An antibody Fv against a fibronectin type III domain

The antibody Fv covered a patch of strands and loops on a fibronectin type III domain-containing protein from Candidatus Kentron sp. LFY. This surface combined an acidic loop with a basic stretch and several hydrophobic side chains. Nothing was measured in a laboratory: both the structures and the effect of each change were computed.

Target sequence: MPGPPWKYPVEPSLTAPRQGEGWITLDWKEPGDGGKVAAYKVQRREGDSENWVDVGTAIGTEITLSGQPGGKRLEFRAVAINKAGEGEPSNGVLAVL

Starting design: VH: QVQLQQPGAELVKPGASVKLSCKASGYTFTKDYMHWVKQRPGHGLEWIGEIDPRFGQTNYNEKIQKKATLTADKSSSTAFMQLSSLTSEDSAVYYCARAPGLGVMDVWGAGTTVTVSS VL: DILLTQSPAILSVSPGERVSFSCRASQSIDDDLHWYQQRTNGSPRLLIKYATKLESGIPSRFSGSGSGTDFTLSINSVESEDIANYYCQQGKSLTLTFGSGTKLEIK

This is the structural model for those sequences.
């Protein structure tokens, strides 16, 4: 019997295929291992903050975020959520919107 | 104590390549971006790029000709910068620096002096 | 790229004097401006982050002010150990840039 559901990272596949003033589209791939993914939490940090803020939730592997801070260095990541909780985050994507 | 250890000097011939190391200790290597900065003699500081050591994702200074390739080895907590097709303009001190946030470099290595001469 | 202009190139002062270093950005960078000290034959050392926040372990005689495009680093009573080059750096854009530096000399 396998152990409890694993918390697996989103593959290092996060990209930003499109962006504009105050908005960004992020795209990633499902984790290769682990249980079914219930959702993805999308997080952002900025500036001196080591704190990641939740900025969206996706059921699929793509999201367009609006209302994002413009003209500053941002980093985005995705976290897969399953019954066991949150997995390790994806790679970061650096952007200025 | 957070430390970034760099070799002191590298002597290389024009046209060759060199791989500079930056060994990190005293913190979790994969949590913070590593930056690289160039300083030619008598000149200021020029940002080369940054790497996320966890997955090797990089962001380079796109306003200068790309000479550098950044990599990281998690098992040895070491960041690397390879400089290729070296010319005399690449003779400089090269620093690595840790950034715990986005774009603020709080701990610096002592730098490696690269001398390109025939 | 965001250009940072530091002036003057050289500051020459007597021990105990107050000194100020100027850094001007080509466009607004809010408070995303950081100051470094580099002594002769040394590596850069972070002094001030986000325009005004003194880094841990840096003497309280150092302070920073400004926002937007005009920034100032100040030493309220210069000591001989403060002989160095001082650089500003912006962290707002994807490509980070440094100012050209100001050299502090003691008369």
């Amino acid at each position: 019997m396998p152990g409890p559901p694993w918390k697996y990272p989103v593959e290092p596949s996060l990209t930003a295929p499109r962006q504009g003033e105050g908005w960004i589209t992020l795209d990633w791939k499902e984790p290769g291992d682990g249980g079914k993914v219930a959702a993805y939490k999308v997080q952002r940090r900025e500036g001196d903050s080591e704190n990641w803020v939740d900025v969206g939730t996706a059921i699929g592997t793509e999201i367009t975020l609006s209302g994002q801070p413009g003209g500053k260095r941002l980093e985005f990541r995705a976290v897969a959520i399953n019954k066991a909780g949150e997995g390790e985050p994806s790679n970061g994507v650096l952007a200025v919107l | 104590q957070v430390q970034l250890q760099q070799p002191g000097a590298e002597l290389v011939k024009p046209g060759a390549s060199v791989k500079l190391s930056c060994k990190a200790s005293g913190y979790t290597f994969t949590k913070d971006y590593m930056h690289w900065v160039k300083q030619r003699p008598g000149h200021g500081l020029e940002w080369i790029g940054e790497i996320d050591p966890r997955f090797g994702q990089t962001n380079y200074n796109e306003k200068i000709q790309k000479k550098a390739t950044l990599t990281a080895d998690k098992s040895s907590s070491t960041a690397f910068m390879q400089l290729s097709s070296l010319t005399s303009e690449d003779s400089a001190v090269y620093y690595c620096a840790r950034a715990p946030g986005l774009g603020v470099m709080d701990v610096w290595g002592a730098g490696t002096t690269v001398t390109v001469s025939s | 790229d965001i250009l940072l202009t530091q002036s003057p190139a050289i500051l020459s002062v007597s021990p105990g004097e107050r000194v100020s270093f100027s850094c001007r950005a080509s466009q607004s960078i809010d408070d995303d401006l950081h100051w470094y000290q580099q002594r002769t034959n040394g590596s850069p050392r972070l002094l001030i982050k986000y325009a005004t926040k003194l880094e841990s372990g840096i003497p309280s005689r150092f302070s920073g002010s400004g926002s937007g495009t005009d920034f100032t680093l100040s030493i309220n009573s210069v000591e001989s150990e403060d002989i160095a080059n001082y650089y500003c750096q912006q962290g707002k854009s994807l490509t980070l840039t440094f100012g050209s530096g100001t050299k502090l000399e003691i008369k």

Binder residues carry H: for the heavy chain or L: for the light chain, and target residues have no prefix. Numbering is sequential along each chain.

At the start, target R73 formed a salt bridge with H:E50 and hydrogen bonds with the CDR-L3 backbone, while E75 was hydrogen-bonded to H:Y33. Each mutant was made from, and compared with, the parent sequence, meaning the best design up to that point.

H:L102I, in CDR-H3, had a positive predicted effect. Leucine had lain against R45, E46, R73, L74 and E75, with a backbone hydrogen bond to G47. Isoleucine kept that bond, traded R45 for packing against G47 and target L94, and bonded to R73 through its backbone, although L:Y50 lost its bond to G47. Branching nearer the main chain may have seated the loop better. The change was carried forward.

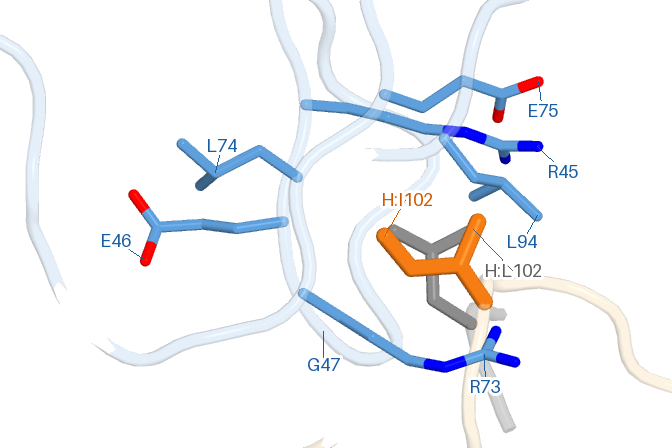
H:L102I among target R45, E46, G47, R73, L74, E75 and L94, with the old side chain gray, the new one orange and target residues blue. Here and below, any dashes link polar atoms that lie close in one sampled model; a bond that most other predictions lack is treated as absent in the text.

For L:K92Y, in CDR-L3, the predicted effect was strongly negative. Tyrosine preserved the lysine's packing against G71 and K72 and its backbone bond with R73, and even added a hydrogen bond to the G71 backbone. The contacts did not explain the decline.

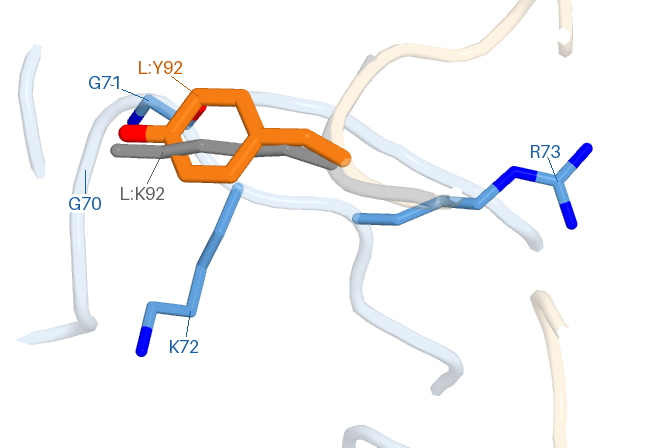
L:K92Y beside target G71, K72 and R73.

The predicted effect of H:F55Y + L:S93D was negative. In CDR-H2, tyrosine still lay against P12, S90 and N91 but no longer reached E11, and neighbouring H:R54 lost its hydrogen bonds to the backbone of P89 and S90. L:D93 retained the serine's backbone bond to R73. A disturbed CDR-H2 was a plausible cause, though the aspartate could also have contributed.

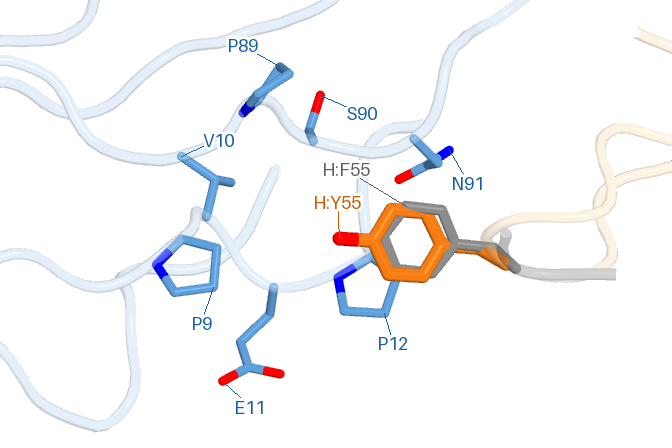
H:F55Y near target E11, P12, P89, S90 and N91.

H:G101Y had a strongly negative predicted effect. This CDR-H3 glycine had only grazed R45, G47 and D48, and the mutant could not be placed reliably on the target. The loop may have lacked room for a ring, or needed a backbone shape that glycine adopts easily.

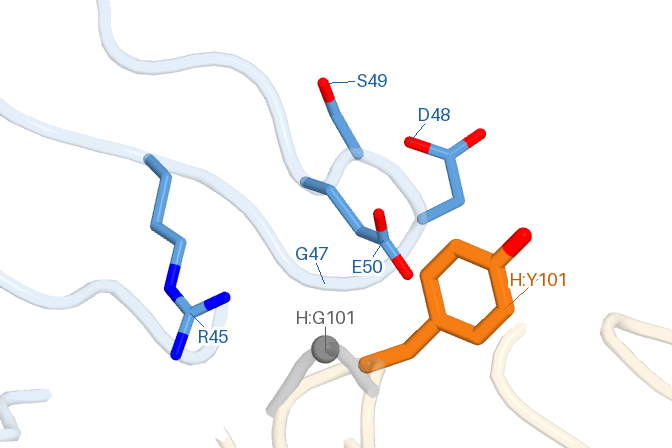
H:G101Y with target R45, G47 and D48.

With L:S93P + L:L96Y, both in CDR-L3, the predicted effect was also strongly negative. The serine backbone had bonded to R73, and the leucine had rested against the same arginine. No dependable arrangement of the complex emerged, so the new contacts were unknown. Proline restricts the main chain and might have distorted the loop, but its role was not separated from that of the tyrosine.

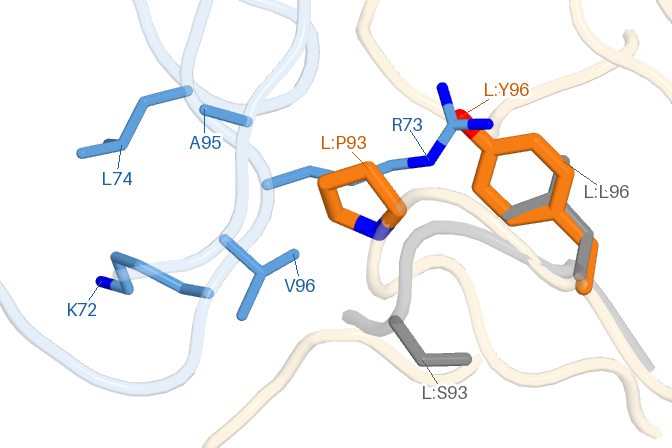
L:S93P + L:L96Y, laid onto the parent's pose, near target K72, R73, L74 and V96.

L:K92V + L:S93G gave a positive predicted effect. Valine gave up the lysine's packing against G71 and K72, while both positions kept their backbone bonds to R73. Removing a positive charge near K72 and R73 may have helped, as may the flexibility of glycine, but neither change was tested alone. Both entered the parent sequence.

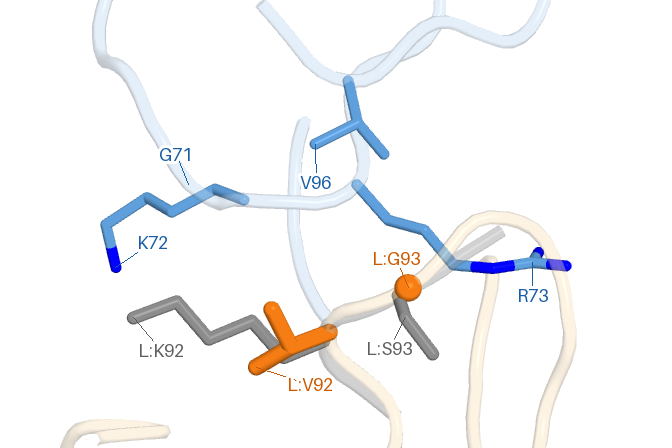
L:K92V + L:S93G beside target G71, K72, R73 and V96.

Combining H:Q57F + L:Y50E produced a large negative predicted effect. In CDR-H2, phenylalanine lay against N91 as glutamine had. In CDR-L2, tyrosine had covered G47 and D48 and bonded to the D48 backbone. Glutamate kept that bond but lost G47 and brought a negative charge close to D48. Repulsion from the acidic loop was a likely contributor, though the pair left this unproven.

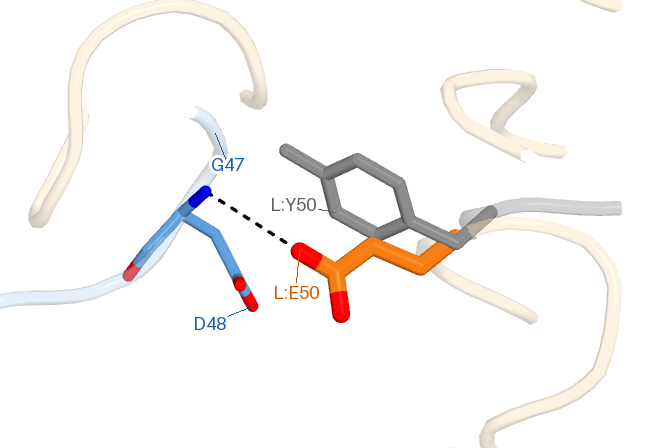
L:Y50E next to target G47 and D48.

The CDR-H2 mutant H:F55M + H:Q57R was strongly negative in its predicted effect. Methionine kept the phenylalanine's contact with N91 but lost P12. Arginine left N91, where glutamine had rested, and bonded to the backbone of target L14. Aromatic rings often stack well on proline, and the new bond may have been a poor exchange for the lost packing.

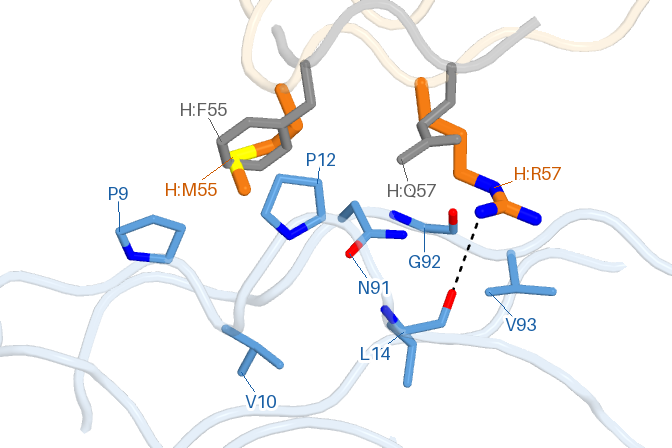
H:F55M + H:Q57R with target P12, L14 and N91.

H:D52E, also in CDR-H2, had an essentially neutral predicted effect. Aspartate had sat close to the like-charged E75, whereas glutamate made no persistent target contact, and H:F55 additionally reached V10. The apparent repulsion therefore seemed to cost little. The parent sequence kept its aspartate.

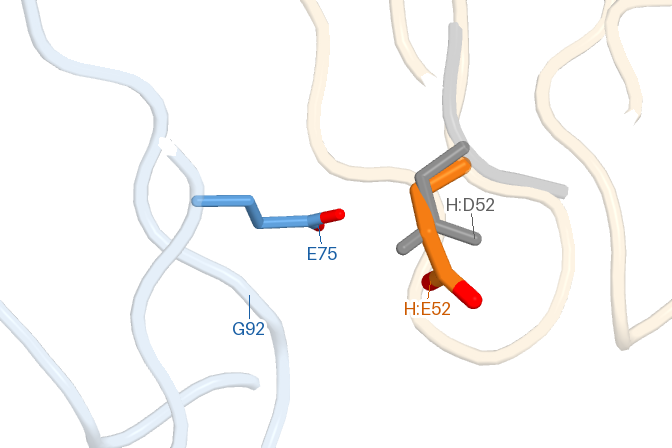
H:D52E near target E75 and G92.

On its own, L:L96Y had a negative predicted effect. Tyrosine lay against R73 as leucine had and added a hydrogen bond to it, but H:E50 lost its packing against target L94. The larger ring may have unsettled the snug arrangement around the arginine.

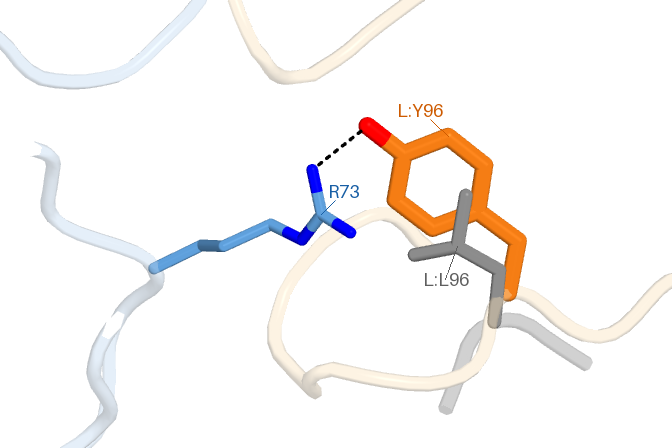
L:L96Y beside target R73.

For H:K31S + L:L94F, the predicted effect was large and negative. Serine removed the CDR-H1 lysine's salt bridge with target E50. In CDR-L3, phenylalanine kept the leucine's contact with V96 but lost its packing against target L94 and its backbone bond to R73. H:E50 and H:I102 also lost some packing. Either the missing charge or the bulkier ring could have been responsible.

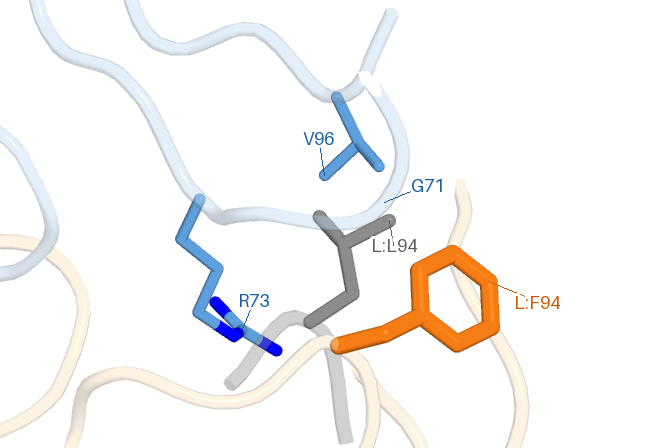
L:L94F near target G71, R73 and V96, with the parent binder laid onto the new pose.

The single change L:L94W carried a negative predicted effect. Tryptophan preserved the backbone bond to R73 and the contacts with target L94 and V96, and L:V92 now touched K72, but H:E50 again parted from target L94. Taken with the phenylalanine mutant, this suggested that the site accommodated leucine more easily than an aromatic ring.

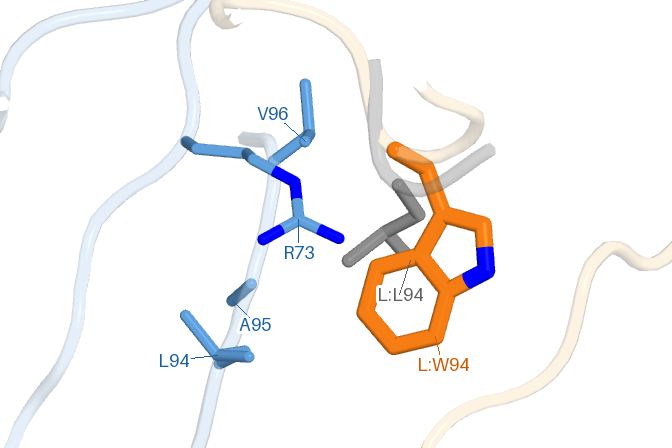
L:L94W with target R73, L94, A95 and V96.

The predicted effect of L:D30E + L:K49R was close to neutral. In CDR-L1, the longer glutamate formed a salt bridge with K72, which aspartate had scarcely reached. In the framework, arginine kept the lysine's salt bridge with D48 and added packing against it. Charge pairing may have only just repaid the cost of shedding water and ordering long side chains. Neither change was kept.

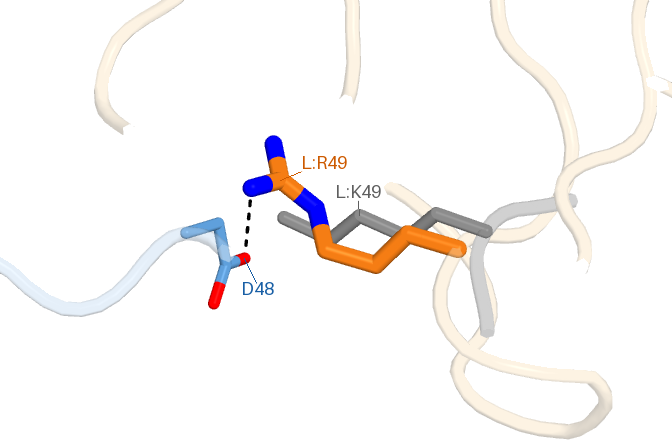
L:K49R next to target D48.

A strongly negative predicted effect followed H:I102A + L:Y50Q. Alanine still met G47 and R73 but lost the isoleucine's contacts with E46, L74, E75 and target L94. Its backbone bond to R73 disappeared, as did those of L:G93 and L:L94. Glutamine bonded to D48 but lacked the tyrosine's contact with G47, and the acidic L:D32 now lay near D48. Lost hydrophobic bulk probably loosened the centre of the interface, although the two changes were not separated.

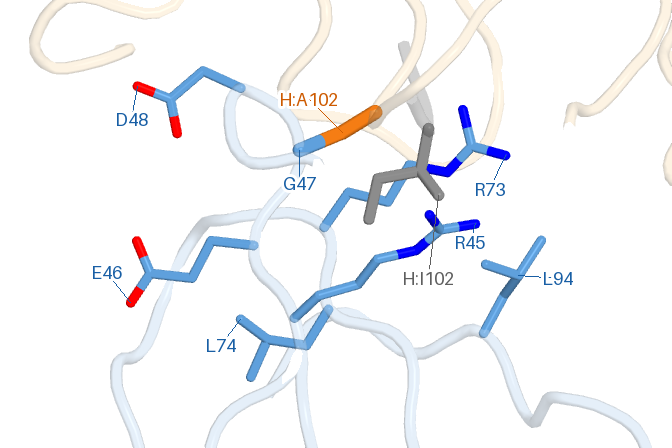
H:I102A among target E46, G47, R73, L74 and L94.

H:D32H + H:V104T had a positive predicted effect. In CDR-H1, aspartate had placed a negative charge near target E50, which histidine only brushed. In CDR-H3, valine had made no lasting target contact, whereas the similarly shaped but polar threonine packed against D48 and hydrogen-bonded to it. H:P100 also came against D48. Reduced repulsion, the new contacts or both could explain the gain, and the pair was kept.

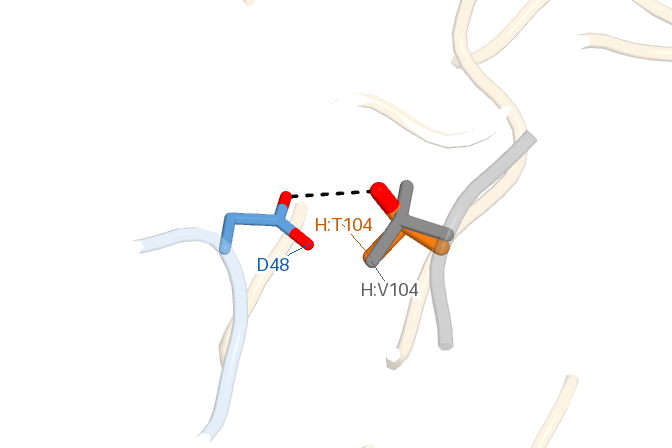
H:V104T beside target D48.

The best design overall carried H:D32H + H:L102I + H:V104T + L:K92V + L:S93G. Their combined predicted effect relative to the start was strongly positive, and the interface was modelled with confidence.

Final design: VH: QVQLQQPGAELVKPGASVKLSCKASGYTFTKHYMHWVKQRPGHGLEWIGEIDPRFGQTNYNEKIQKKATLTADKSSSTAFMQLSSLTSEDSAVYYCARAPGIGTMDVWGAGTTVTVSS VL: DILLTQSPAILSVSPGERVSFSCRASQSIDDDLHWYQQRTNGSPRLLIKYATKLESGIPSRFSGSGSGTDFTLSINSVESEDIANYYCQQGVGLTLTFGSGTKLEIK

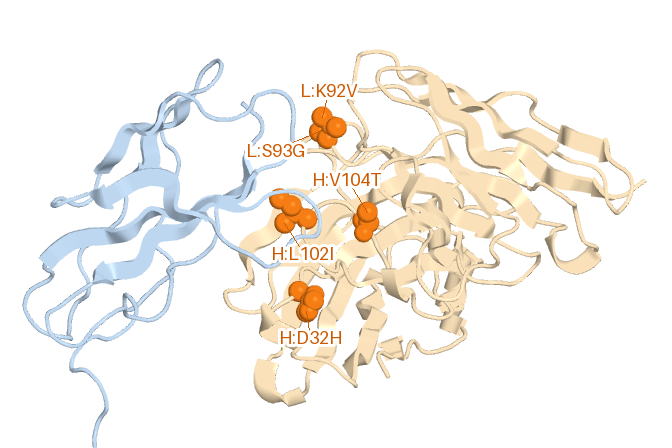
The whole final complex, with the target pale blue, the binder pale orange and the side chains that differ from the start as orange spheres.

The predictions favoured a binder built around target R73 and the acidic loop containing G47 and D48. Isoleucine at H:102 bridged the two, supported by the H:E50 salt bridge, the H:Y33 hydrogen bond to E75 and the CDR-L3 backbone. That light-chain loop fared best with compact valine and glycine at L:92 and L:93, tested together, and leucines at L:94 and L:96. Facing the acidic loop, the favoured design offered a positive charge at L:49, hydroxyl groups at L:50 and H:104, and no acid at H:32, while phenylalanine at H:55 covered P12 and N91.

The predictions disfavoured the aromatic replacements tried at H:101, L:92, L:94 and L:96. On the less direct evidence of paired changes, they also argued against an acid at L:50, proline at L:93 and a shortened side chain at H:102. Preserving the fit around R73 appeared to matter more than adding a hydrogen bond or salt bridge.